Substitutions in a minibinder against an Actinomycetota histidine phosphatase family protein

The binder covers a surface formed by helices and an adjoining loop on its target, a histidine phosphatase family protein from Actinomycetota. This surface combines a nonpolar patch with polar and charged groups. The binder is a helical miniprotein of 87 residues. All structures and outcomes here are computed, so experiments might show different effects on binding.

Target sequence: MLILLRHGQTTANAQALLQGHIDLPLDNEGVAQAMRCGVHIRSQYPNARVVSSPLQRAQQTAAAISDEVEVDERFIELNYGDWDGVALREVDQQQWAQWRQDPHFRPPNGETLVELDVRVRPALEELFAESKERDIVVVSHVSPIKCAITWALGVGPEVTWRCHLDRASICRVSHGARGPSLSGMNETAHLL

Starting binder sequence: MSRREEEEDEAYMRQFRRLLALQHRAYLEDLERRAEKAMPGMTRKQRRRFRARLNLEADAHEQQARDLLRRVRRELRAQRRRRKRRR

Co-folded model of the target and the binder:
């Protein structure tokens, strides 16, 4: 099984700020979310290999699951460039609308969704293949996890704007007869 | 409560405390970076007042973590009581 976990809450999440490469830690509620994830994942996947984005909010979430966390740079969040740390309401609304319609749109000094897809898909293929022998948990962010959803469904990146992922939510990709099968999306029952 | 259940709860609380301490250290590092950007151009008196405010923010953040630890311990005890009644 390949398990995809979105990191816990940060102060930027609570304040509706865009978070790309800005390296904010979890807030106190985010640590509580991470602890609930740790209990749940260790119960369901007791021998899982844990892989994390390099950003500290992801690594702090992963540390609640295992003492042995591997970092994979390919799972870092979308580079929002000049939008990083900016309140959503303060982003140029025409550019924001364009970004939400066009996976080739580049936030100023940032990364396109297509470029993110190119770096994340090889990592998903590698880890999914290995997840046949050992469960793997990837702790990452909204954009890389949505890439995993589109990859598992065999669809393009435009589906990204039709998906919702809560903080500390779980997606699950199983081995189906036709390859990757999305067997769970935006699971949050462990947070209650 | 069994000895195993008590040990599990204490291990959980130790890990939670450790993670909150790491998060508080990251918070203090961010606070210091903010201070380094803001203090150039201040007088000595202005720097003292600014630093005093930052210390109050740091203390409040630590107190929030202590309050959260107390809340979670109460929740663990309540969960154990519910399981006991259902058995």
């Amino acid at each position: 099984m390949l398990i995809l976990l979105r990191h816990g809450q940060t102060t930027a999440n609570a304040q509706a700020l865009l978070q790309g490469h800005i390296d904010l830690p979890l807030d106190n509620e985010g640590v509580a979310q991470a602890m609930r994830c740790g209990v749940h994942i260790r119960s369901q996947y007791p021998n899982a290999r844990v892989v994390s984005s390099p950003l500290q909010r992801a690594q702090q979430t992963a540390a609640a699951i295992s003492d042995e966390v591997e970092v994979d740079e390919r799972f870092i969040e979308l580079n929002y460039g000049d939008w990083d740390g900016v309140a959503l309401r303060e982003v140029d609304q025409q550019q924001w609308a364009q970004w939400r319609q066009d996976p080739h749109f580049r936030p100023p000094n940032g990364e396109t969704l297509v470029e993110l897809d190119v770096r994340v898909r090889p990592a998903l293929e590698e880890l999914f293949a290995e997840s046949k022998e050992r469960d793997i948990v990837v702790v990452s962010h909204v954009s890389p996890i949505k890439c995993a959803i589109t990859w598992a469904l065999g669809v393009g990146p435009e589906v990204t704007w039709r998906c919702h992922l809560d903080r500390a939510s779980i997606c699950r990709v199983s081995h189906g007869a036709r390859g990757p099968s999305l067997s769970g999306m935006n699971e949050t029952a462990h947070l209650l | 409560m069994s000895r195993r259940e008590e040990e599990e709860d204490e291990a959980y609380m130790r890990q939670f405390r450790r993670l909150l301490a790491l998060q508080h250290r990251a918070y203090l590092e961010d606070l210091e970076r903010r201070a380094e950007k803001a203090m150039p151009g201040m007088t000595r008196k202005q720097r003292r007042r600014f630093r005093a405010r930052l210390n109050l923010e740091a203390d409040a953040h630590e107190q929030q973590a202590r309050d959260l630890l107390r809340r979670v311990r109460r929740e663990l005890r309540a969960q154990r009581r519910r399981r006991k009644r259902r058995r």

At the start, the binder's first helix lies against the target's Val31, Ala32, Met35, Val39 and Ala64 and reaches the loop around Pro25. Its second helix meets the target's Asn28, Glu29 and Arg36. Each design is made from the running best and compared with it.

1. L68S scores below the starting design, which remains the running best. Leu68, on the binder's second helix, rests against the target's Asn28, whereas the serine design has no reliably predicted pose. A small polar side chain probably cannot cover the surface that leucine does.

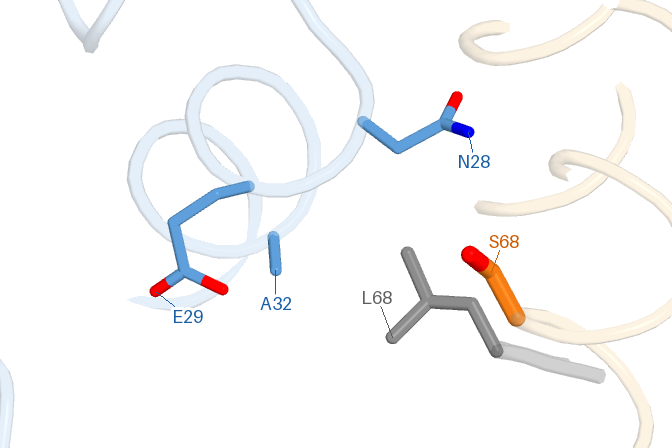
L68S beside the target's Asn28, Glu29 and Ala32, with the old side chain gray, the new one orange and target residues blue. Only one of the repeated predictions is pictured each time, with dashes for its possible hydrogen bonds; the text goes by what most predictions agree on, which may be fewer bonds.

2. Q23N scores far above the running best and is carried forward. Gln23, on the first helix, hydrogen-bonds to the backbone of the target's Leu26 and lies against Leu26, Asp27 and Val31. Asparagine keeps the backbone bond and the Val31 contact and adds a hydrogen bond to the target's Asn28. Being one methylene shorter may place the amide better where the target's loop meets its helix.

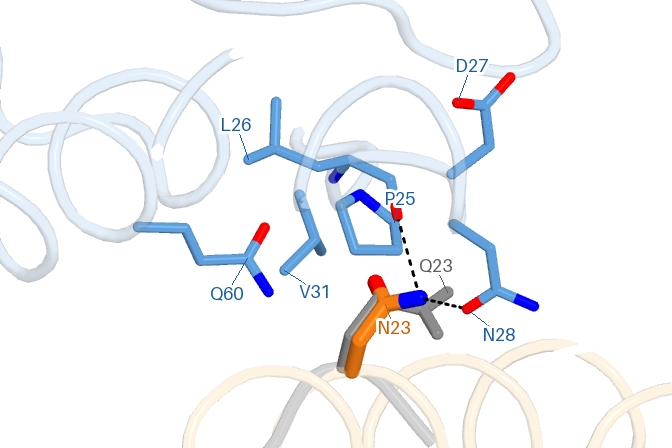
Q23N among the target's Leu26, Asp27, Asn28 and Val31.

3. With E75D, the design scores below the running best. Glu75, on the second helix, forms a salt bridge with the target's Arg36, while aspartate makes no lasting target contact. The charge is the same, so shorter reach is the likely cause, and glutamate stays.

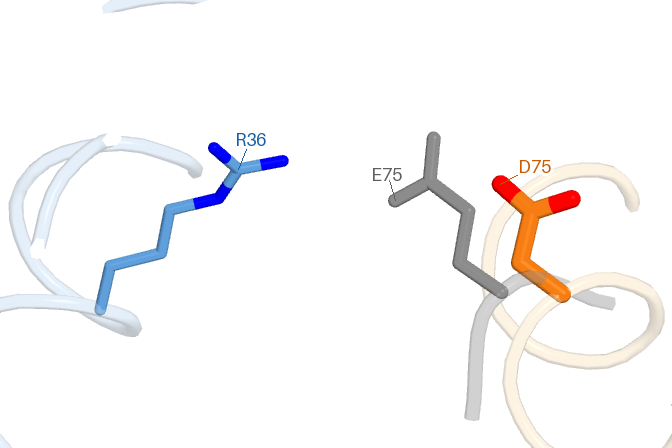
E75D and the target's Arg36.

4. N23M scores far below the running best and is dropped. Methionine has no amide to reproduce the hydrogen bonds from Asn23 to the target's Leu26 backbone and Asn28. That may contribute, but the binder's placement is too uncertain to show what methionine does instead.

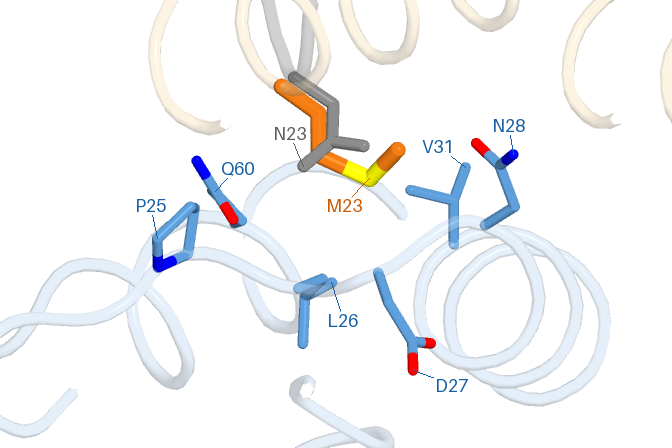
N23M near the target's Leu26, Asn28 and Val31.

5. The Y12F design scores far below the running best, so tyrosine is retained. Tyr12, on the first helix, lies against the target's Met35 and Val39. Phenylalanine lacks only the hydroxyl, yet no dependable pose emerges. The nonpolar contacts of tyrosine do not explain this sensitivity.

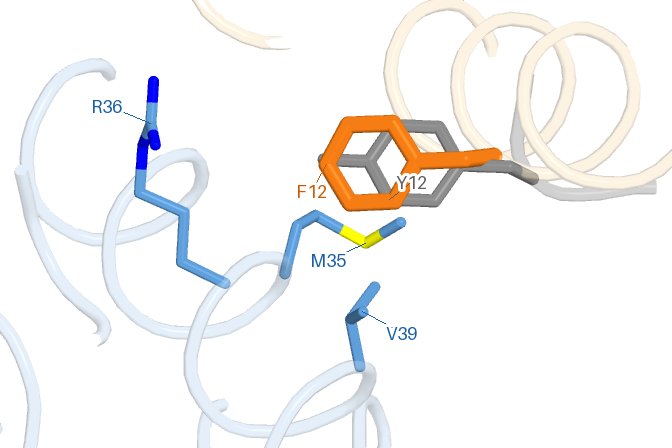
Y12F with the target's Met35, Arg36 and Val39.

6. Q15N scores far below the running best and is set aside. Gln15, on the first helix, touches the target's Met35 and hydrogen-bonds to the backbone of Ala64. The asparagine design cannot be placed with confidence. Its shorter side chain may be unable to span these two parts of the target.

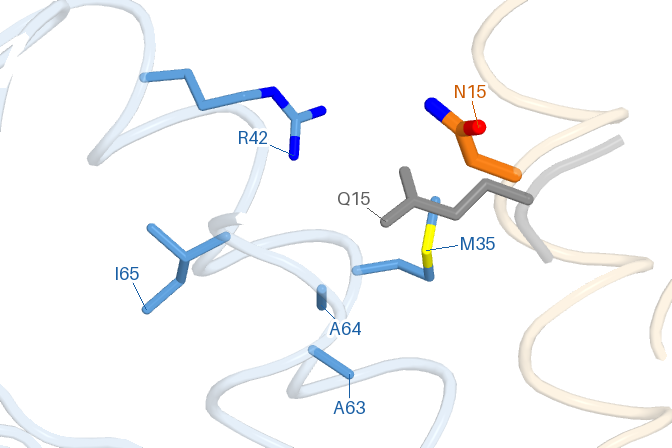
Q15N beside the target's Met35, Ala63 and Ala64.

7. L19I gives a design that scores far below the running best, and leucine stays. Leu19, on the first helix, fits against the target's Met35 and Ala64, while the pose with isoleucine is uncertain. The two residues are the same size, which suggests that branching next to the backbone suits this site or the helix poorly.

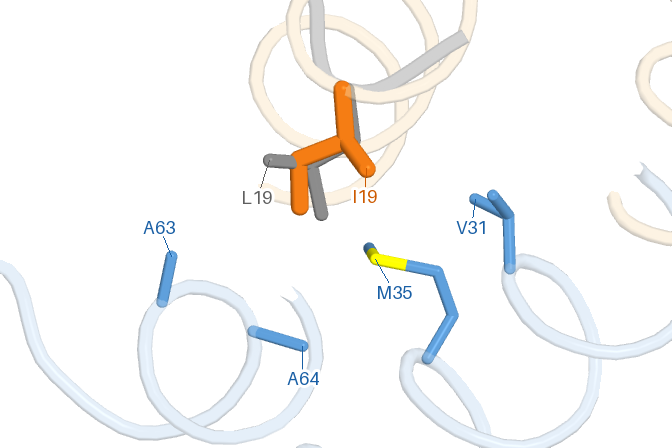
L19I near the target's Val31, Met35 and Ala64.

8. D30Y scores far above the running best and takes its place. Asp30, on the first helix, has no stable target contact, but tyrosine reaches Leu24 in the target's loop. Covering this nonpolar side chain with a ring plausibly extends the interface. Elsewhere, the binder's His61 settles against the target's Asn28, and Asn23 loses its hydrogen bond to that residue.

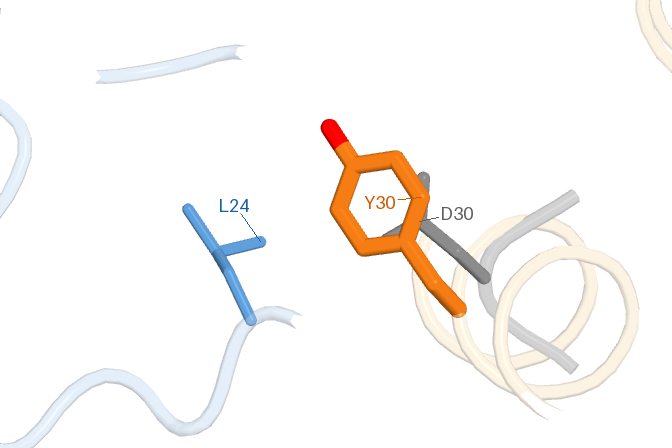
D30Y and the target's Leu24.

9. N23F scores about level with the running best, which keeps asparagine. Asn23 at this stage touches the target's Val31 and hydrogen-bonds to Gln60 and the Leu26 backbone. Phenylalanine lies against Val31 and Gln60 without those bonds, and the binder's Ala26 loses contact with the target's Pro25. Ring packing may compensate, so an amide is apparently not essential in this background.

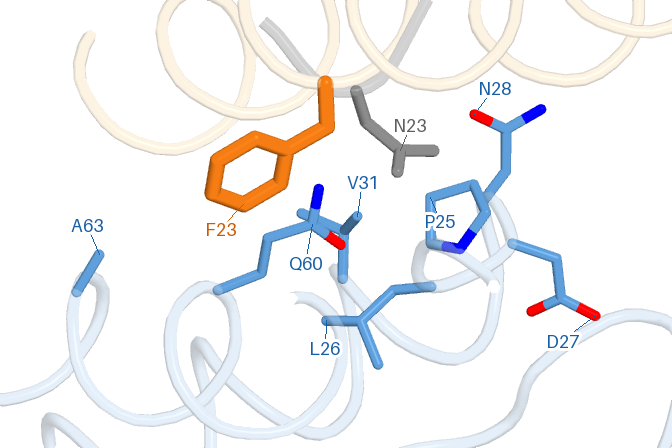
N23F among the target's Pro25, Leu26, Val31 and Gln60.

10. The R71Q substitution scores below the running best and is not kept. Arg71, on the second helix, forms a salt bridge with the target's Glu29. Glutamine, shorter and neutral, holds no consistent target contact, pointing to the lost charge pair as the cost.

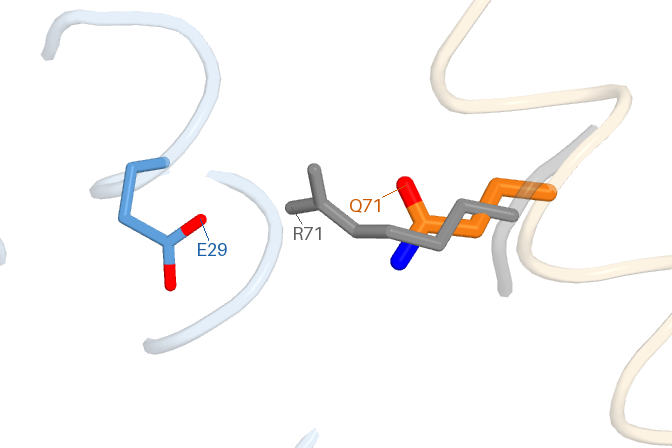
R71Q and the target's Glu29.

11. With L20G, the design scores far below the running best and is discarded. Leu20, on the first helix, covers the target's Asn28 and Val31, whereas glycine only grazes Val31. Contacts gained between the binder's Leu19 and the target's Met35, and the binder's Leu68 and the target's Ala32, do not make up the difference. Glycine probably leaves a gap and may also loosen the helix.

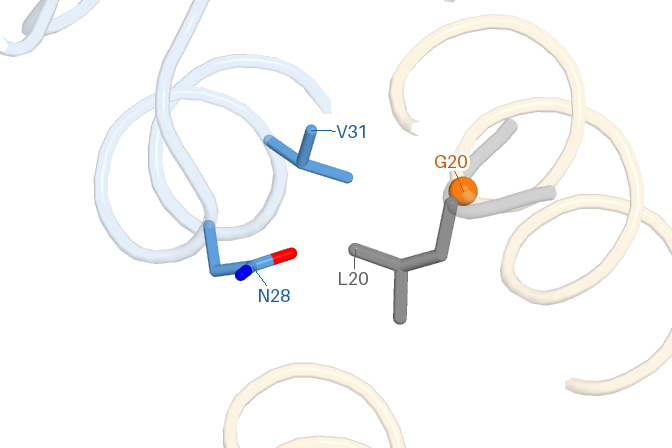
L20G beside the target's Asn28 and Val31.

12. R71A scores far below the running best, so arginine remains. Alanine cannot form the salt bridge to the target's Glu29, and no trustworthy pose is found. Glutamine also lacks the charge but costs less, hinting that side-chain length or polarity matters too.

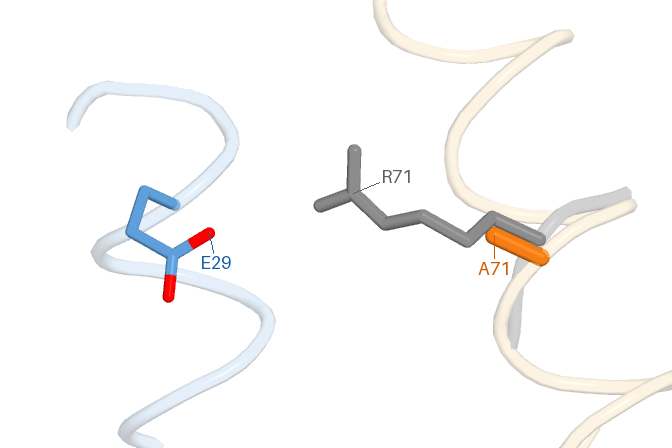
R71A with the target's Glu29.

13. The F16R design scores far below the running best and is dropped. Phe16, on the first helix, sits on the target's Val31, Ala32 and Met35. With arginine the binder's position is unresolved, plausibly because a charge is costly to bury against this nonpolar patch.

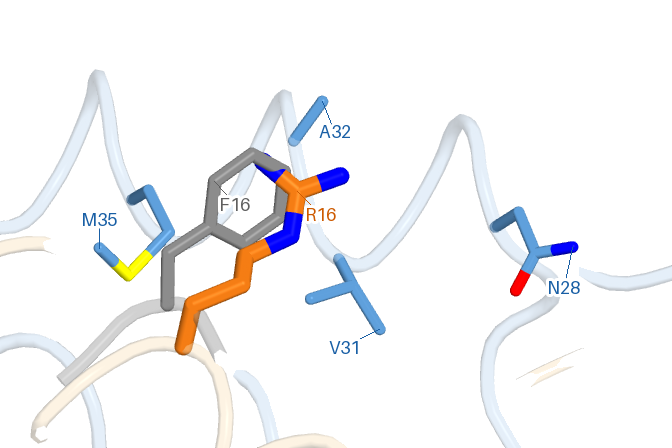
F16R near the target's Val31, Ala32 and Met35.

14. Together, R51L and H61N score above the running best, and both are carried forward. Both lie on the second helix, where position 51 has no persistent target contact before or after. His61 rests against the target's Asn28 and makes a backbone hydrogen bond to it. Asn61 keeps that bond and exchanges the packing for a further hydrogen bond to Asn28. The polar pairing may help, but neither substitution is tested alone, so the gain cannot be assigned to either.

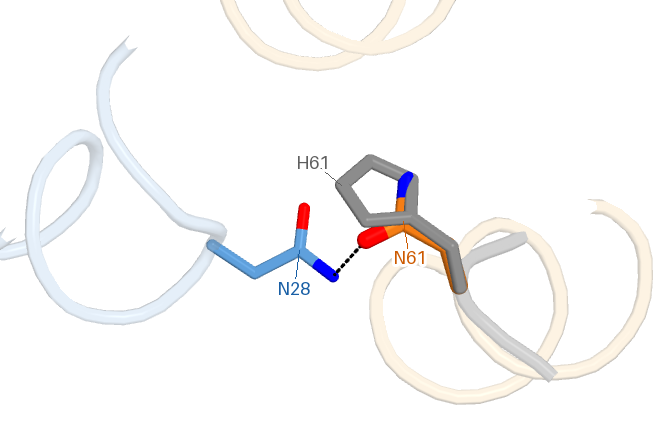
H61N and the target's Asn28.

15. E57H scores far below the running best and is not adopted. Glu57, on the second helix, makes no sustained contact with the target, yet the histidine design has no reliable pose. The contacts leave this result unexplained.

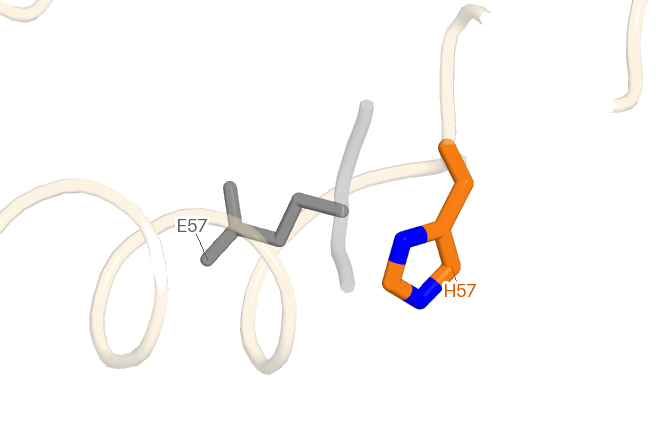
E57H laid onto the earlier design's pose, with no target residue close enough to be drawn.

16. With L68A, the design scores far below the running best, and leucine is kept. Leu68 lies against the target's Asn28, which alanine hardly reaches. The binder shifts, and its Asn61 loses a hydrogen bond to Asn28. Taken with the serine result, this suggests that leucine's bulk helps seat the second helix.

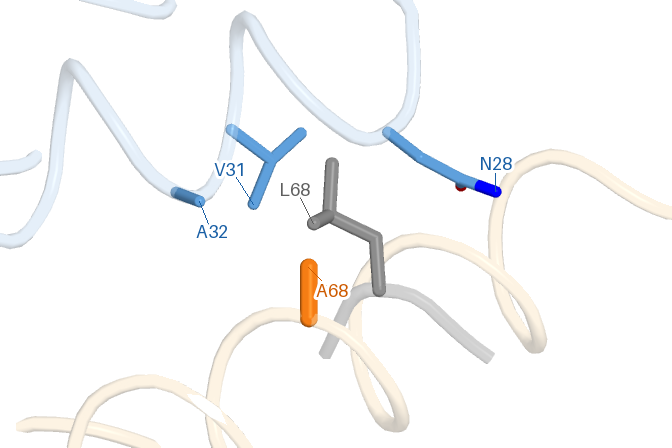
L68A near the target's Asn28, Val31 and Ala32, with the old binder laid onto the new pose.

17. Y27T scores about the same as the running best, which stays unchanged. Tyr27, on the first helix, only brushes the target's Pro25, and threonine makes similarly faint contact with Pro25 and Leu26. Neither side chain seems to contribute much to the interface.

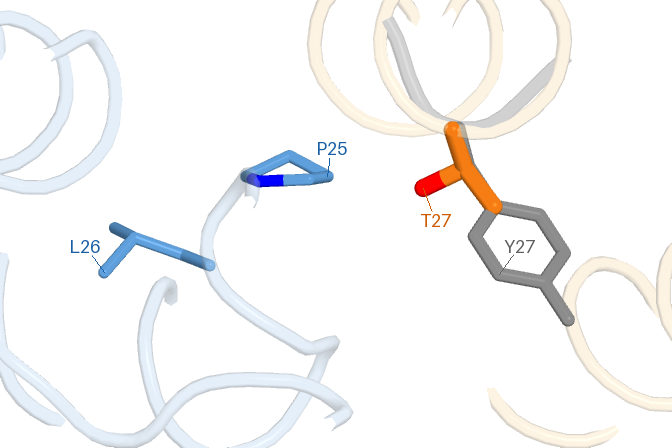
Y27T beside the target's Pro25 and Leu26.

The best design overall carries Q23N, D30Y, R51L and H61N. It scores far above the starting design, and its interface is predicted with confidence.

Final binder sequence: MSRREEEEDEAYMRQFRRLLALNHRAYLEYLERRAEKAMPGMTRKQRRRFLARLNLEADANEQQARDLLRRVRRELRAQRRRRKRRR

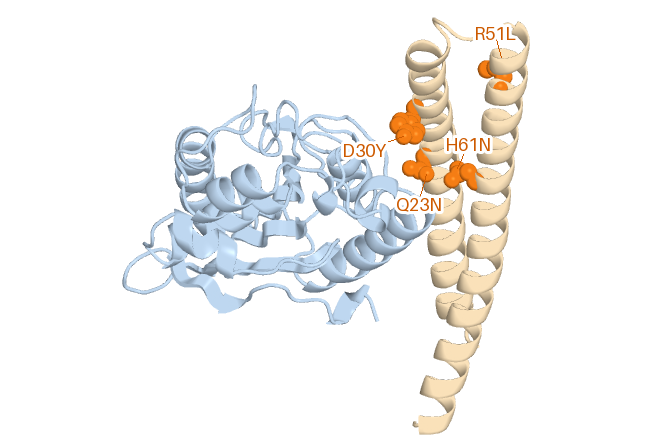
The whole final complex, with the target pale blue, the binder pale orange and the side chains that differ from the start as orange spheres.

Against this target, the predictions favor a first helix that covers the nonpolar patch with closely fitting side chains: Tyr12 and Phe16 as aromatics, Leu19 and Leu20 as aliphatics, and the long Gln15 against the target's Met35. Toward the target's loop, they favor tyrosine at binder position 30 to reach Leu24, and asparagine at binder position 23 to bond to the Leu26 backbone. Phenylalanine does about as well at 23 with Tyr30 present, and position 27 accepts tyrosine or threonine.

On the second helix, the predictions favor the bulky Leu68 against the target's Asn28, with Asn61, tested only alongside Leu51, as a hydrogen-bonding partner. Long charged side chains are preferred opposite the target's charges: Glu75 for Arg36 and Arg71 for Glu29, although the latter bridge is seen in earlier designs and is not among the final contacts.

The predictions disfavor shortening binder residues 15, 20, 68 or 75, removing the charge at 71, and placing arginine at 16, methionine at 23 or histidine at 57. Even substitutions as conservative as Y12F and L19I carry a large predicted cost.